# Mutating a helical minibinder against a bacterial CZB domain-containing protein

Target sequence: MDILEKENLLKVLDYENEKVKVGLANIQSNLAESVNINQSALEEFEKIKLDFNDLVHNSQQITDDIANLNLQVNESKKKSDQMETLVKHISGLLKVIVSISDQTNLLALNATIEAARAGEYGKGFAVVANEVKELSKQTKQAAEDITKATSEILNQSSEVSSSMDASKHLCDNVKEVIDTFYEKLIQTSQSNQRSIHRISGTNDRIFMSLAKLDHVLWKVNTYLSVIRKKEIFQFVDYHNCRLGKWYYEGDGKSSFSHLKSYKELEHPHSIVHNATKKVFEHLLQNSSSFTEIEKALIEMENGSDGVFEALDKMLTQKS

Starting binder sequence: MIEELKSMDFENNSPEEILEQLKDFTELYSEKIKELLRVGFKALGGKIDEEEAKEEVREIKEKYQ

Folding the sequences together gives this model.
Amino acid sequence: MDILEKENLLKVLDYENEKVKVGLANIQSNLAESVNINQSALEEFEKIKLDFNDLVHNSQQITDDIANLNLQVNESKKKSDQMETLVKHISGLLKVIVSISDQTNLLALNATIEAARAGEYGKGFAVVANEVKELSKQTKQAAEDITKATSEILNQSSEVSSSMDASKHLCDNVKEVIDTFYEKLIQTSQSNQRSIHRISGTNDRIFMSLAKLDHVLWKVNTYLSVIRKKEIFQFVDYHNCRLGKWYYEGDGKSSFSHLKSYKELEHPHSIVHNATKKVFEHLLQNSSSFTEIEKALIEMENGSDGVFEALDKMLTQKS
Amino acid sequence: MIEELKSMDFENNSPEEILEQLKDFTELYSEKIKELLRVGFKALGGKIDEEEAKEEVREIKEKYQ
């Protein structure tokens, strides 16, 4: 292979790697946006969880209120029944008063007749007989007026009793509805918890894919730096890249630090970044053989494999 | 007495109160009739005249008002 064929091959490889880099950066941007969207969705589901707690409390309070209403309905019906019994006794006594008044009126009428037959000697007795007659007449009328009032009270008592029966039926219907609502509420709360679990797991998978893609792009940039014989991107140490920030300061620490596999990430992650640093040092020296750059690239690839393996283990152990 | 009976209502009184008032009325009614009859027998026996009977009836009506 002559020098021109080798130069043409390098131009093809440079072009290929540059186009792959652009494609992967597009995917990287989409994954980063997806992480942010999923984070916002997770926050919203946590708010909904709090709303379910409030709804459970309200449902329990409604259940207690219905139980108290049922007790009040039963007590009101009892009082209505007692009133009916007492008013029936009053009606019975009024019937006796009317009967006595009728008998007294007849006796007074007869007494008036006999007083008239006695002539002069009966005049004083007639005064008394007329007074007794008038008293019995007035007593009868008053007793009959009260009897009408007792009939009205009995009708009102019957209406109250019917209203209490309707109210009891309504309490029973509301109790059935609230019991069904409570069951649905528990089922929906459990579904929301499953959604939180799914979104959290999906977000972990997307972030791990993003972290892997960050390091694929890191490697492509390192290879392009070798092809172009210059640093084409800014070096960042393993604490300050996206995965580093996640691991030391972010959700990686809070969500994964209890897993055995979590500790397996740091070493291979440091090798990836430090190997690129070695590549850049050898590029600057100009006197270094390609053997030293090749050795550093192999170290970078071994570190990258370790990073991918550690991230996959972390996902498996958390699930 | 008669005015109290006419004025009984269930809006301002419990059924127990009405029942007690009716029992009280029955006792007063019986006593008023007894006193009126006593006046009648006095008049029939010649112990009082018509005008005296009217006055005693008026006094009884006032007593049981």

The target was a bacterial CZB domain-containing protein, and the binder was a minibinder of 65 residues. All structures and binding effects described here were predicted by computation, and none was measured.

The site was a long, largely hydrophobic surface on the target's helices. At one end, the binder's first helix and the loop after it lay against target residues from Leu135 to Ile153. The binder's long second helix ran from the target's Leu86 and Ile90 to Val132 and Val128. Its third helix met target residues from Lys123 to Glu131, the last forming a salt bridge with the binder's Lys61.

Each mutant was built from, and compared with, the best design so far, called the reference. The starting binder was the first reference.

## Ile2 to Leu and Glu11 to Lys

The complex carrying Ile2 to Leu and Glu11 to Lys was predicted to hold together more tightly than the reference. In the binder's first helix, Ile2 had touched the target's Leu135, Gln138 and Thr139. Leu2 kept only Gln138, to which the binder's Lys6 now made a hydrogen bond, while the binder's Ile33 lost contact with target Leu135. Loop position 11 had no lasting contact with either side chain.

Leucine suits a helix better than isoleucine and may have settled this end of the binder, although the charge reversal could also have contributed. Both mutations were carried forward.

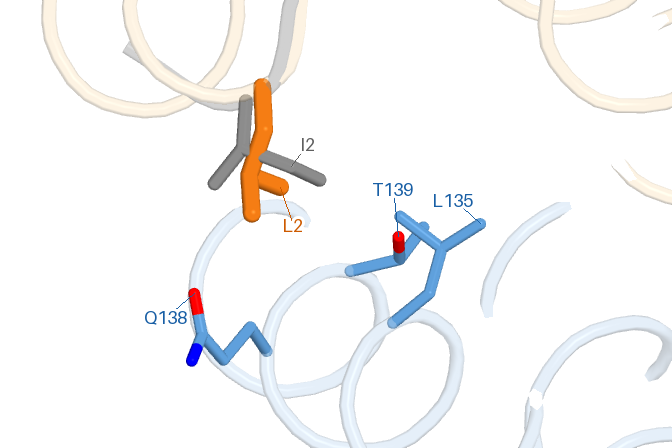
Ile2 to Leu beside target Leu135, Gln138 and Thr139, with the old side chain gray, the new one orange and target residues blue. Each close-up shows one of several predicted models, with close polar atoms joined by dashes; the text counts only contacts that most of the models share.

## Met1 to Phe and Leu22 to Pro

With Met1 to Phe and Leu22 to Pro, the design was expected to be a far weaker binder than the reference. Met1, at the binder's tip, had only grazed the target's Leu135, whereas Leu22 in the second helix had rested on target Leu93 and Leu94. The mutant could not be placed reliably on the target. Proline lacks the backbone hydrogen that a helix needs, making it the likelier cause, though the pair was not separated. Neither mutation was kept.

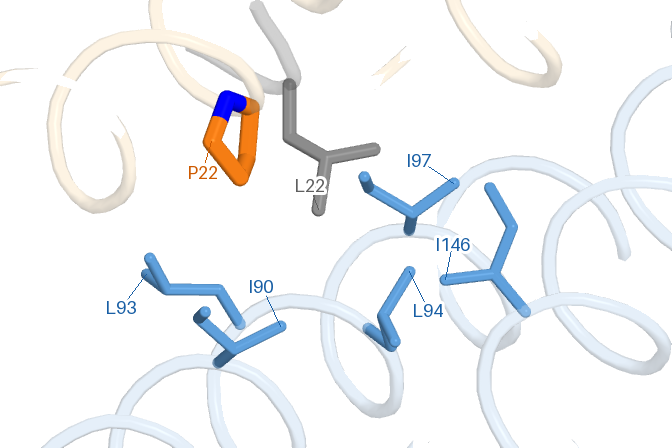
Leu22 to Pro, with target Ile90, Leu93, Leu94, Ile97 and Ile146.

## Leu2 to Ala and Glu16 to Ala

Modelled with the target, the mutant combining Leu2 to Ala and Glu16 to Ala appeared to bind far more weakly. Ala2 still reached the target's Gln138, but Ala16, early in the second helix, scarcely met the target's Leu86, against which Glu16 had lain. The binder also lost the Lys6 hydrogen bond and the contact of Met8 with target Ile146. Shortening both side chains may have loosened this end of the interface. The reference was retained.

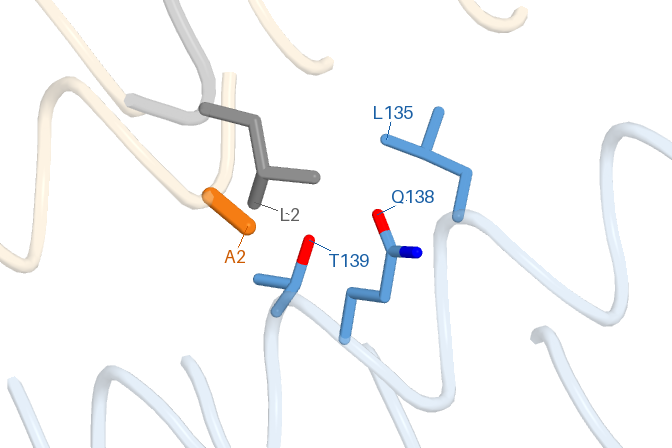
Leu2 to Ala, with target Leu135, Gln138 and Thr139.

## Phe10 to Tyr

Computationally, the binder carrying Phe10 to Tyr compared very unfavorably with the reference. From its loop, Phe10 had nestled among the target's Ile90, Ala149, Thr150 and Ile153. Tyr10 touched Ile146 and Ala149 instead. The binder's Leu5 left target Thr139 and Ala142, and the Lys6 hydrogen bond disappeared, although binder Ile33 regained target Leu135.

A hydroxyl is costly to bury without a partner. It probably pushed the ring out of this mostly nonpolar pocket and disturbed the neighboring helix. Phe10 stayed.

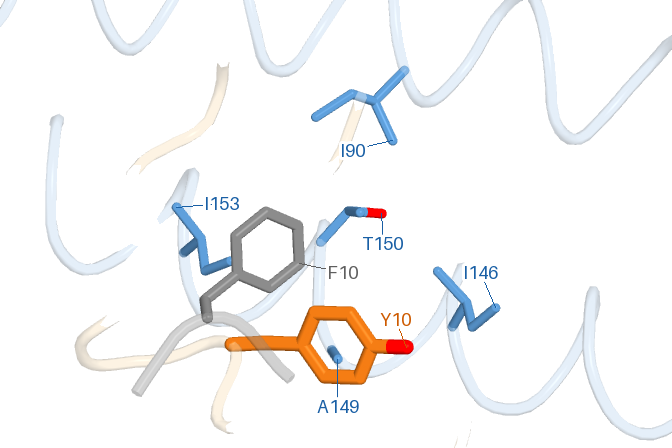
Phe10 to Tyr, with target Ile90, Ile146, Ala149, Thr150 and Ile153.

## Leu22 to Ala and Leu37 to Tyr

For Leu22 to Ala with Leu37 to Tyr, predicted binding deteriorated sharply. Both positions lay in the second helix, where Leu22 had covered the target's Leu93 and Leu94 and Leu37 had only brushed its Val128. No dependable binding arrangement emerged. Alanine may have left a hydrophobic gap, or tyrosine may have fitted poorly, and this mutant could not distinguish the two. Both were discarded.

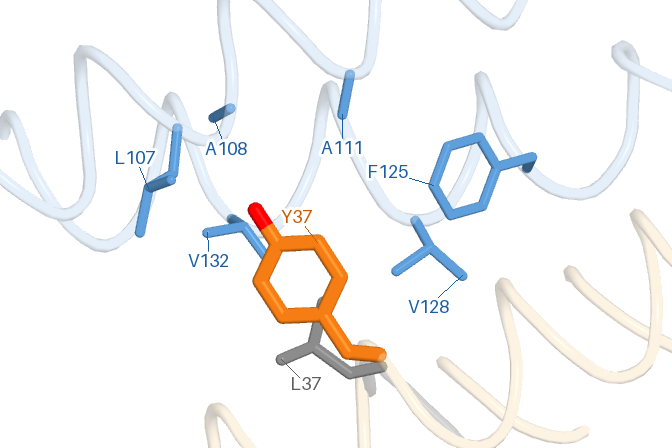
Leu37 to Tyr, with target Leu107, Ala108, Ala111, Phe125, Val128 and Val132.

## Leu19 to Ile

In the Leu19 to Ile mutant, the modelled interaction was strengthened. Leu19, in the second helix, had leaned on the target's Ile90, and Ile19 reached His89 and Leu93 as well. Nearby, the binder's Pro15 lost target Val87, and its Glu16 lost target Leu86. The two side chains are equal in size, so the gain plausibly came from shape, with the branch nearer the backbone fitting this stretch of target helix better. The mutant became the reference.

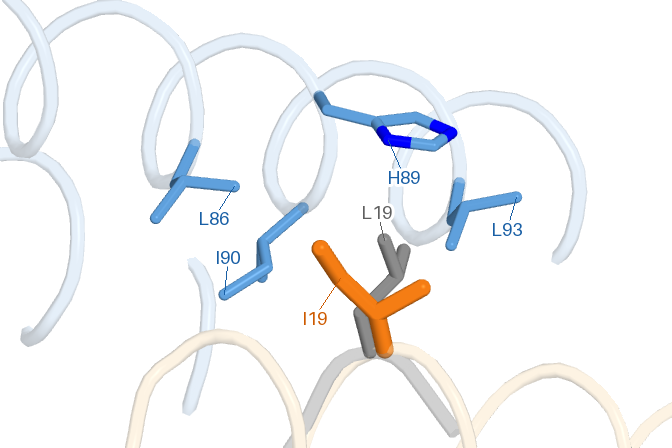
Leu19 to Ile, with target Leu86, His89, Ile90 and Leu93.

## Ile33 to Val and Leu37 to Phe

The mutant with Ile33 to Val and Leu37 to Phe was predicted to form a tighter complex than the reference. These positions lay one turn apart in the second helix. Ile33 had touched the target's Val132, whereas Val33 met Thr104. Leu37 had hardly reached the target, but Phe37 settled among its Leu107, Ala111, Phe125 and Val132. The binder also gained contacts from Tyr29 to target Thr104 and from Phe41 to target Phe125, and Glu16 returned to target Leu86.

The ring seemed to fill an underused hydrophobic hollow, perhaps with the smaller valine making room. Neither mutation was tested alone, and both were carried forward.

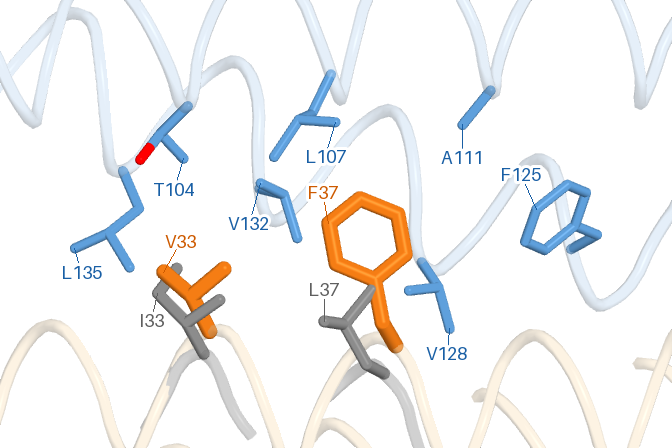
Leu37 to Phe and Ile33 to Val, with target Thr104, Leu107, Ala111, Phe125, Val128, Val132 and Leu135.

## Lys23 to Arg and Leu44 to Phe

Carrying Lys23 to Arg and Leu44 to Phe, the design was expected to bind about as well as the reference. In the second helix, Lys23 had lain on the target's Leu93, while Arg23 only skimmed His89. At that helix's far end, Phe44 kept leucine's contact with target Phe125 and added Ala118. Either both changes mattered little or a gain offset a loss. The reference stood.

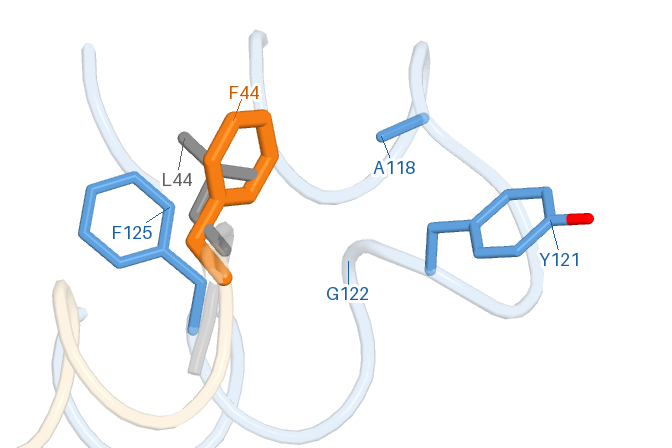
Leu44 to Phe, with target Ala118, Tyr121, Gly122 and Phe125.

## Leu2 to His and Pro15 to Tyr

The mutant bearing Leu2 to His and Pro15 to Tyr appeared in the model to be a weaker binder. Pro15, at the start of the second helix, had touched the target's Met83 and Leu86, and Tyr15 extended to Val87, Ile90 and Ile153 too. His2 stayed on target Gln138, but the Lys6 hydrogen bond and the contact of binder Met8 with target Ile146 were lost.

The broader footprint thus brought no net benefit. The bulky ring may have crowded the adjacent loop, or histidine may have supported the first helix less well than leucine. Neither was adopted.

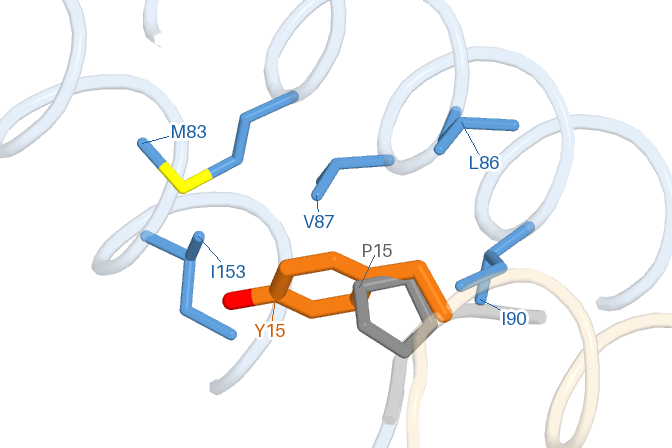
Pro15 to Tyr, with target Met83, Leu86, Val87, Ile90 and Ile153.

## Leu5 to Arg

By computation, the Leu5 to Arg mutant bound far less favorably than the reference. Leu5 had joined the first helix to the target's Thr139, Ala142 and Ile146, while Arg5 made no persistent contact. The Lys6 hydrogen bond went too, as did the contacts of binder Met8 with target Ile146 and binder Phe10 with target Ile90. This uncharged patch offered no counter-charge, so arginine probably stayed in water and unseated its neighbors. Leu5 was retained.

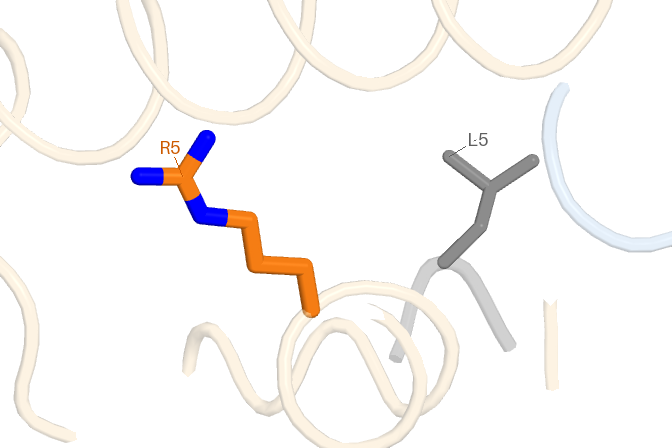
Leu5 to Arg, with the old binder laid onto the new pose and no target residue close enough to be drawn.

## Thr26 to Trp

With Thr26 to Trp, predicted binding fell steeply. Midway along the second helix, Thr26 had lain just within reach of the target's Ile97 and Ile100. Trp26 pressed on Ile100, but the binder's Leu22 lost target Ile97, and its Tyr29 lost packing against target Ile100 and Thr104. The large indole probably acted as a wedge, lifting the residues on either side. The mutation was dropped.

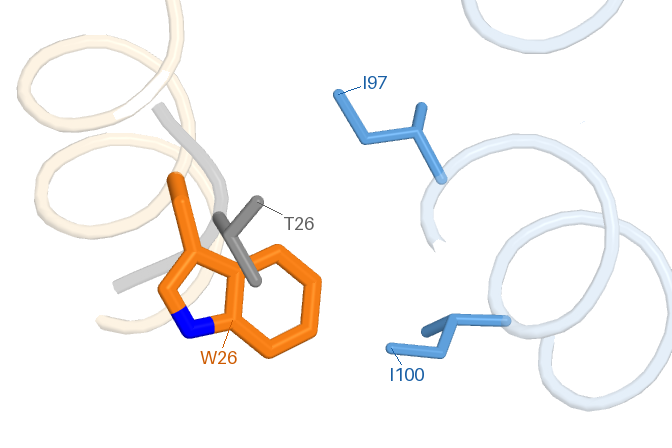
Thr26 to Trp, with target Ile97 and Ile100.

## Leu22 to Asn

In the Leu22 to Asn mutant, the computed interaction was greatly weakened. Leu22 had spanned the target's Leu93, Leu94 and Ile97, and Asn22 kept only Leu93. Binder Leu2 gained target Leu135 and binder Lys6 gained target Ala142, but the Lys6 hydrogen bond was lost. A polar amide is a poor partner for aliphatic side chains. Together with the proline and alanine mutants, this result suggested that the position needed hydrophobic bulk on an intact helix. Leu22 stayed.

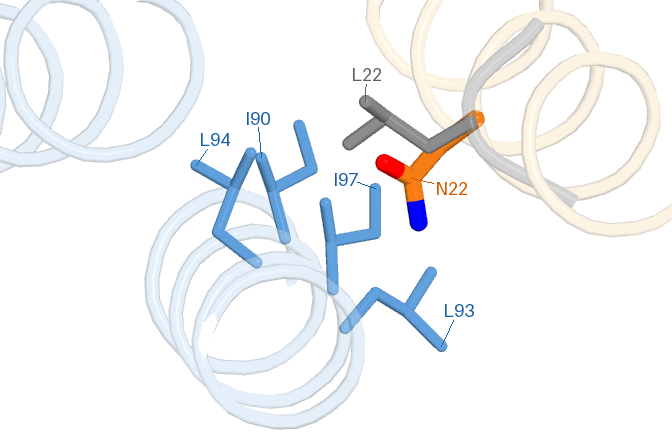
Leu22 to Asn, with target Ile90, Leu93, Leu94 and Ile97.

## Glu16 to Met

The Glu16 to Met mutant was predicted to bind about as tightly as the reference. Both side chains rested on the target's Leu86, near the edge of the interface. The contact apparently depended on a long side chain, which alanine had lacked, and gained little from removal of the charge. The reference was unchanged.

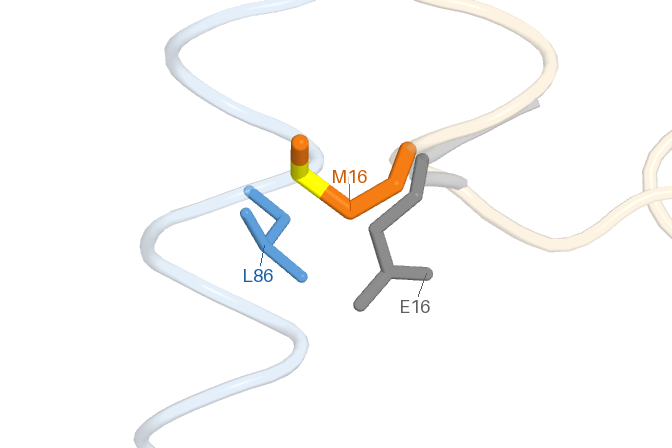
Glu16 to Met, with target Leu86.

## Leu44 to Phe and Ala53 to Leu

With Leu44 to Phe and Ala53 to Leu, the design was expected to be little different from the reference as a binder. Phe44 added the target's Ala118 and Gly122 to the existing Phe125 contact. In the third helix, Leu53 touched target Gly124, as alanine had. However, the binder's Val39, Ala43 and Glu50 lost the target's Val128, Gly124 and Lys123, respectively. The added bulk seemed to exchange some contacts for others, and neither mutation was kept.

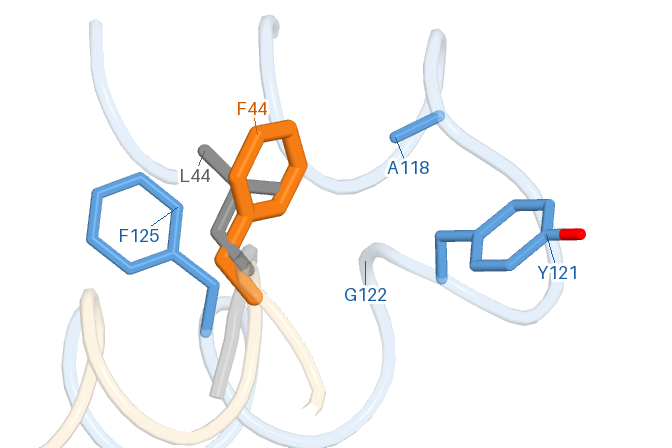
Leu44 to Phe, with target Ala118, Tyr121, Gly122 and Phe125.

## Phe10 to Tyr and Tyr29 to Phe

In the modelled complex, the mutant combining Phe10 to Tyr and Tyr29 to Phe appeared to bind more weakly. Tyr10 again left the phenylalanine's pocket, touching only the target's Ile146. In the second helix, Phe29 preserved tyrosine's packing on target Ile100, Thr104, Leu135 and Thr139 but could not form its hydrogen bond to Thr104. Binder Lys6 traded its hydrogen bond for contact with target Ala142, and binder Met8 lost target Ile146.

Tyr10 had already been unfavorable alone and could account for the decline, so the value of the Tyr29 hydroxyl remained unresolved. The reference was retained.

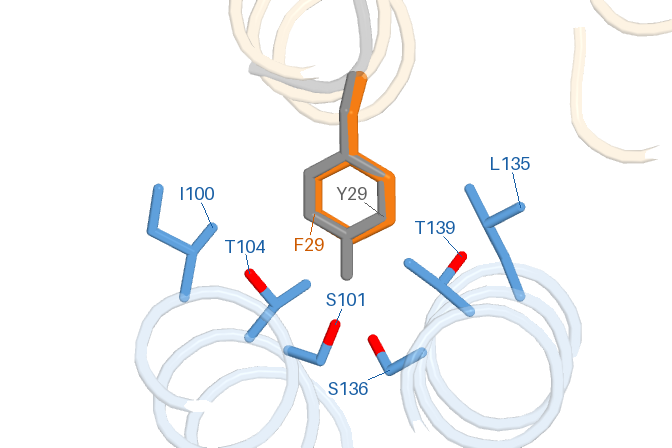
Tyr29 to Phe, with target Ile100, Ser101, Thr104, Leu135, Ser136 and Thr139.

## The final design and what the target favored

Final binder sequence: MLEELKSMDFKNNSPEEIIEQLKDFTELYSEKVKELFRVGFKALGGKIDEEEAKEEVREIKEKYQ

The best design overall carried Ile2 to Leu, Glu11 to Lys, Leu19 to Ile, Ile33 to Val and Leu37 to Phe. Its interface was modelled with confidence, and it was predicted to bind far better than the starting binder.

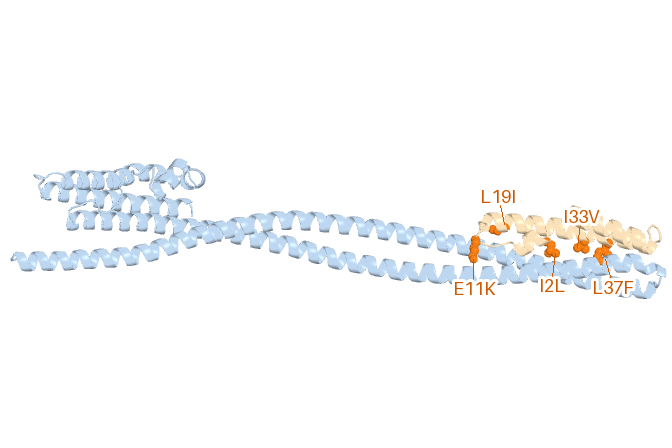
The whole final complex, with the target pale blue, the binder pale orange and the side chains that differ from the start as orange spheres.

The predictions favored well-fitted hydrophobic side chains along the length of the site. Single mutations gave the clearest evidence, supporting binder Leu5 against target Thr139, Ala142 and Ile146, Phe10 in the pocket between target Ile90 and Ile153, Ile19 against target His89, Ile90 and Leu93, and Leu22 against target Leu93, Leu94 and Ile97. Binder Phe37, near target Leu107 and Phe125, was favored together with Val33, as was Leu2 together with Lys11.

Polar contacts supplemented this packing: binder Lys6 with target Gln138, binder Tyr29 with target Thr104, and binder Lys61 with target Glu131. Their individual worth was not isolated, although the Lys6 bond vanished in many mutants predicted to be weaker. Binder positions 16, 23, 44 and 53 accepted certain replacements without predicted gain.

The predictions argued against a charge at binder position 5, a hydroxyl on the ring at 10, a polar, small or helix-breaking residue at 22, and a large ring at 26. Added bulk was favored only where it appeared to fill available space while leaving the neighboring contacts in place.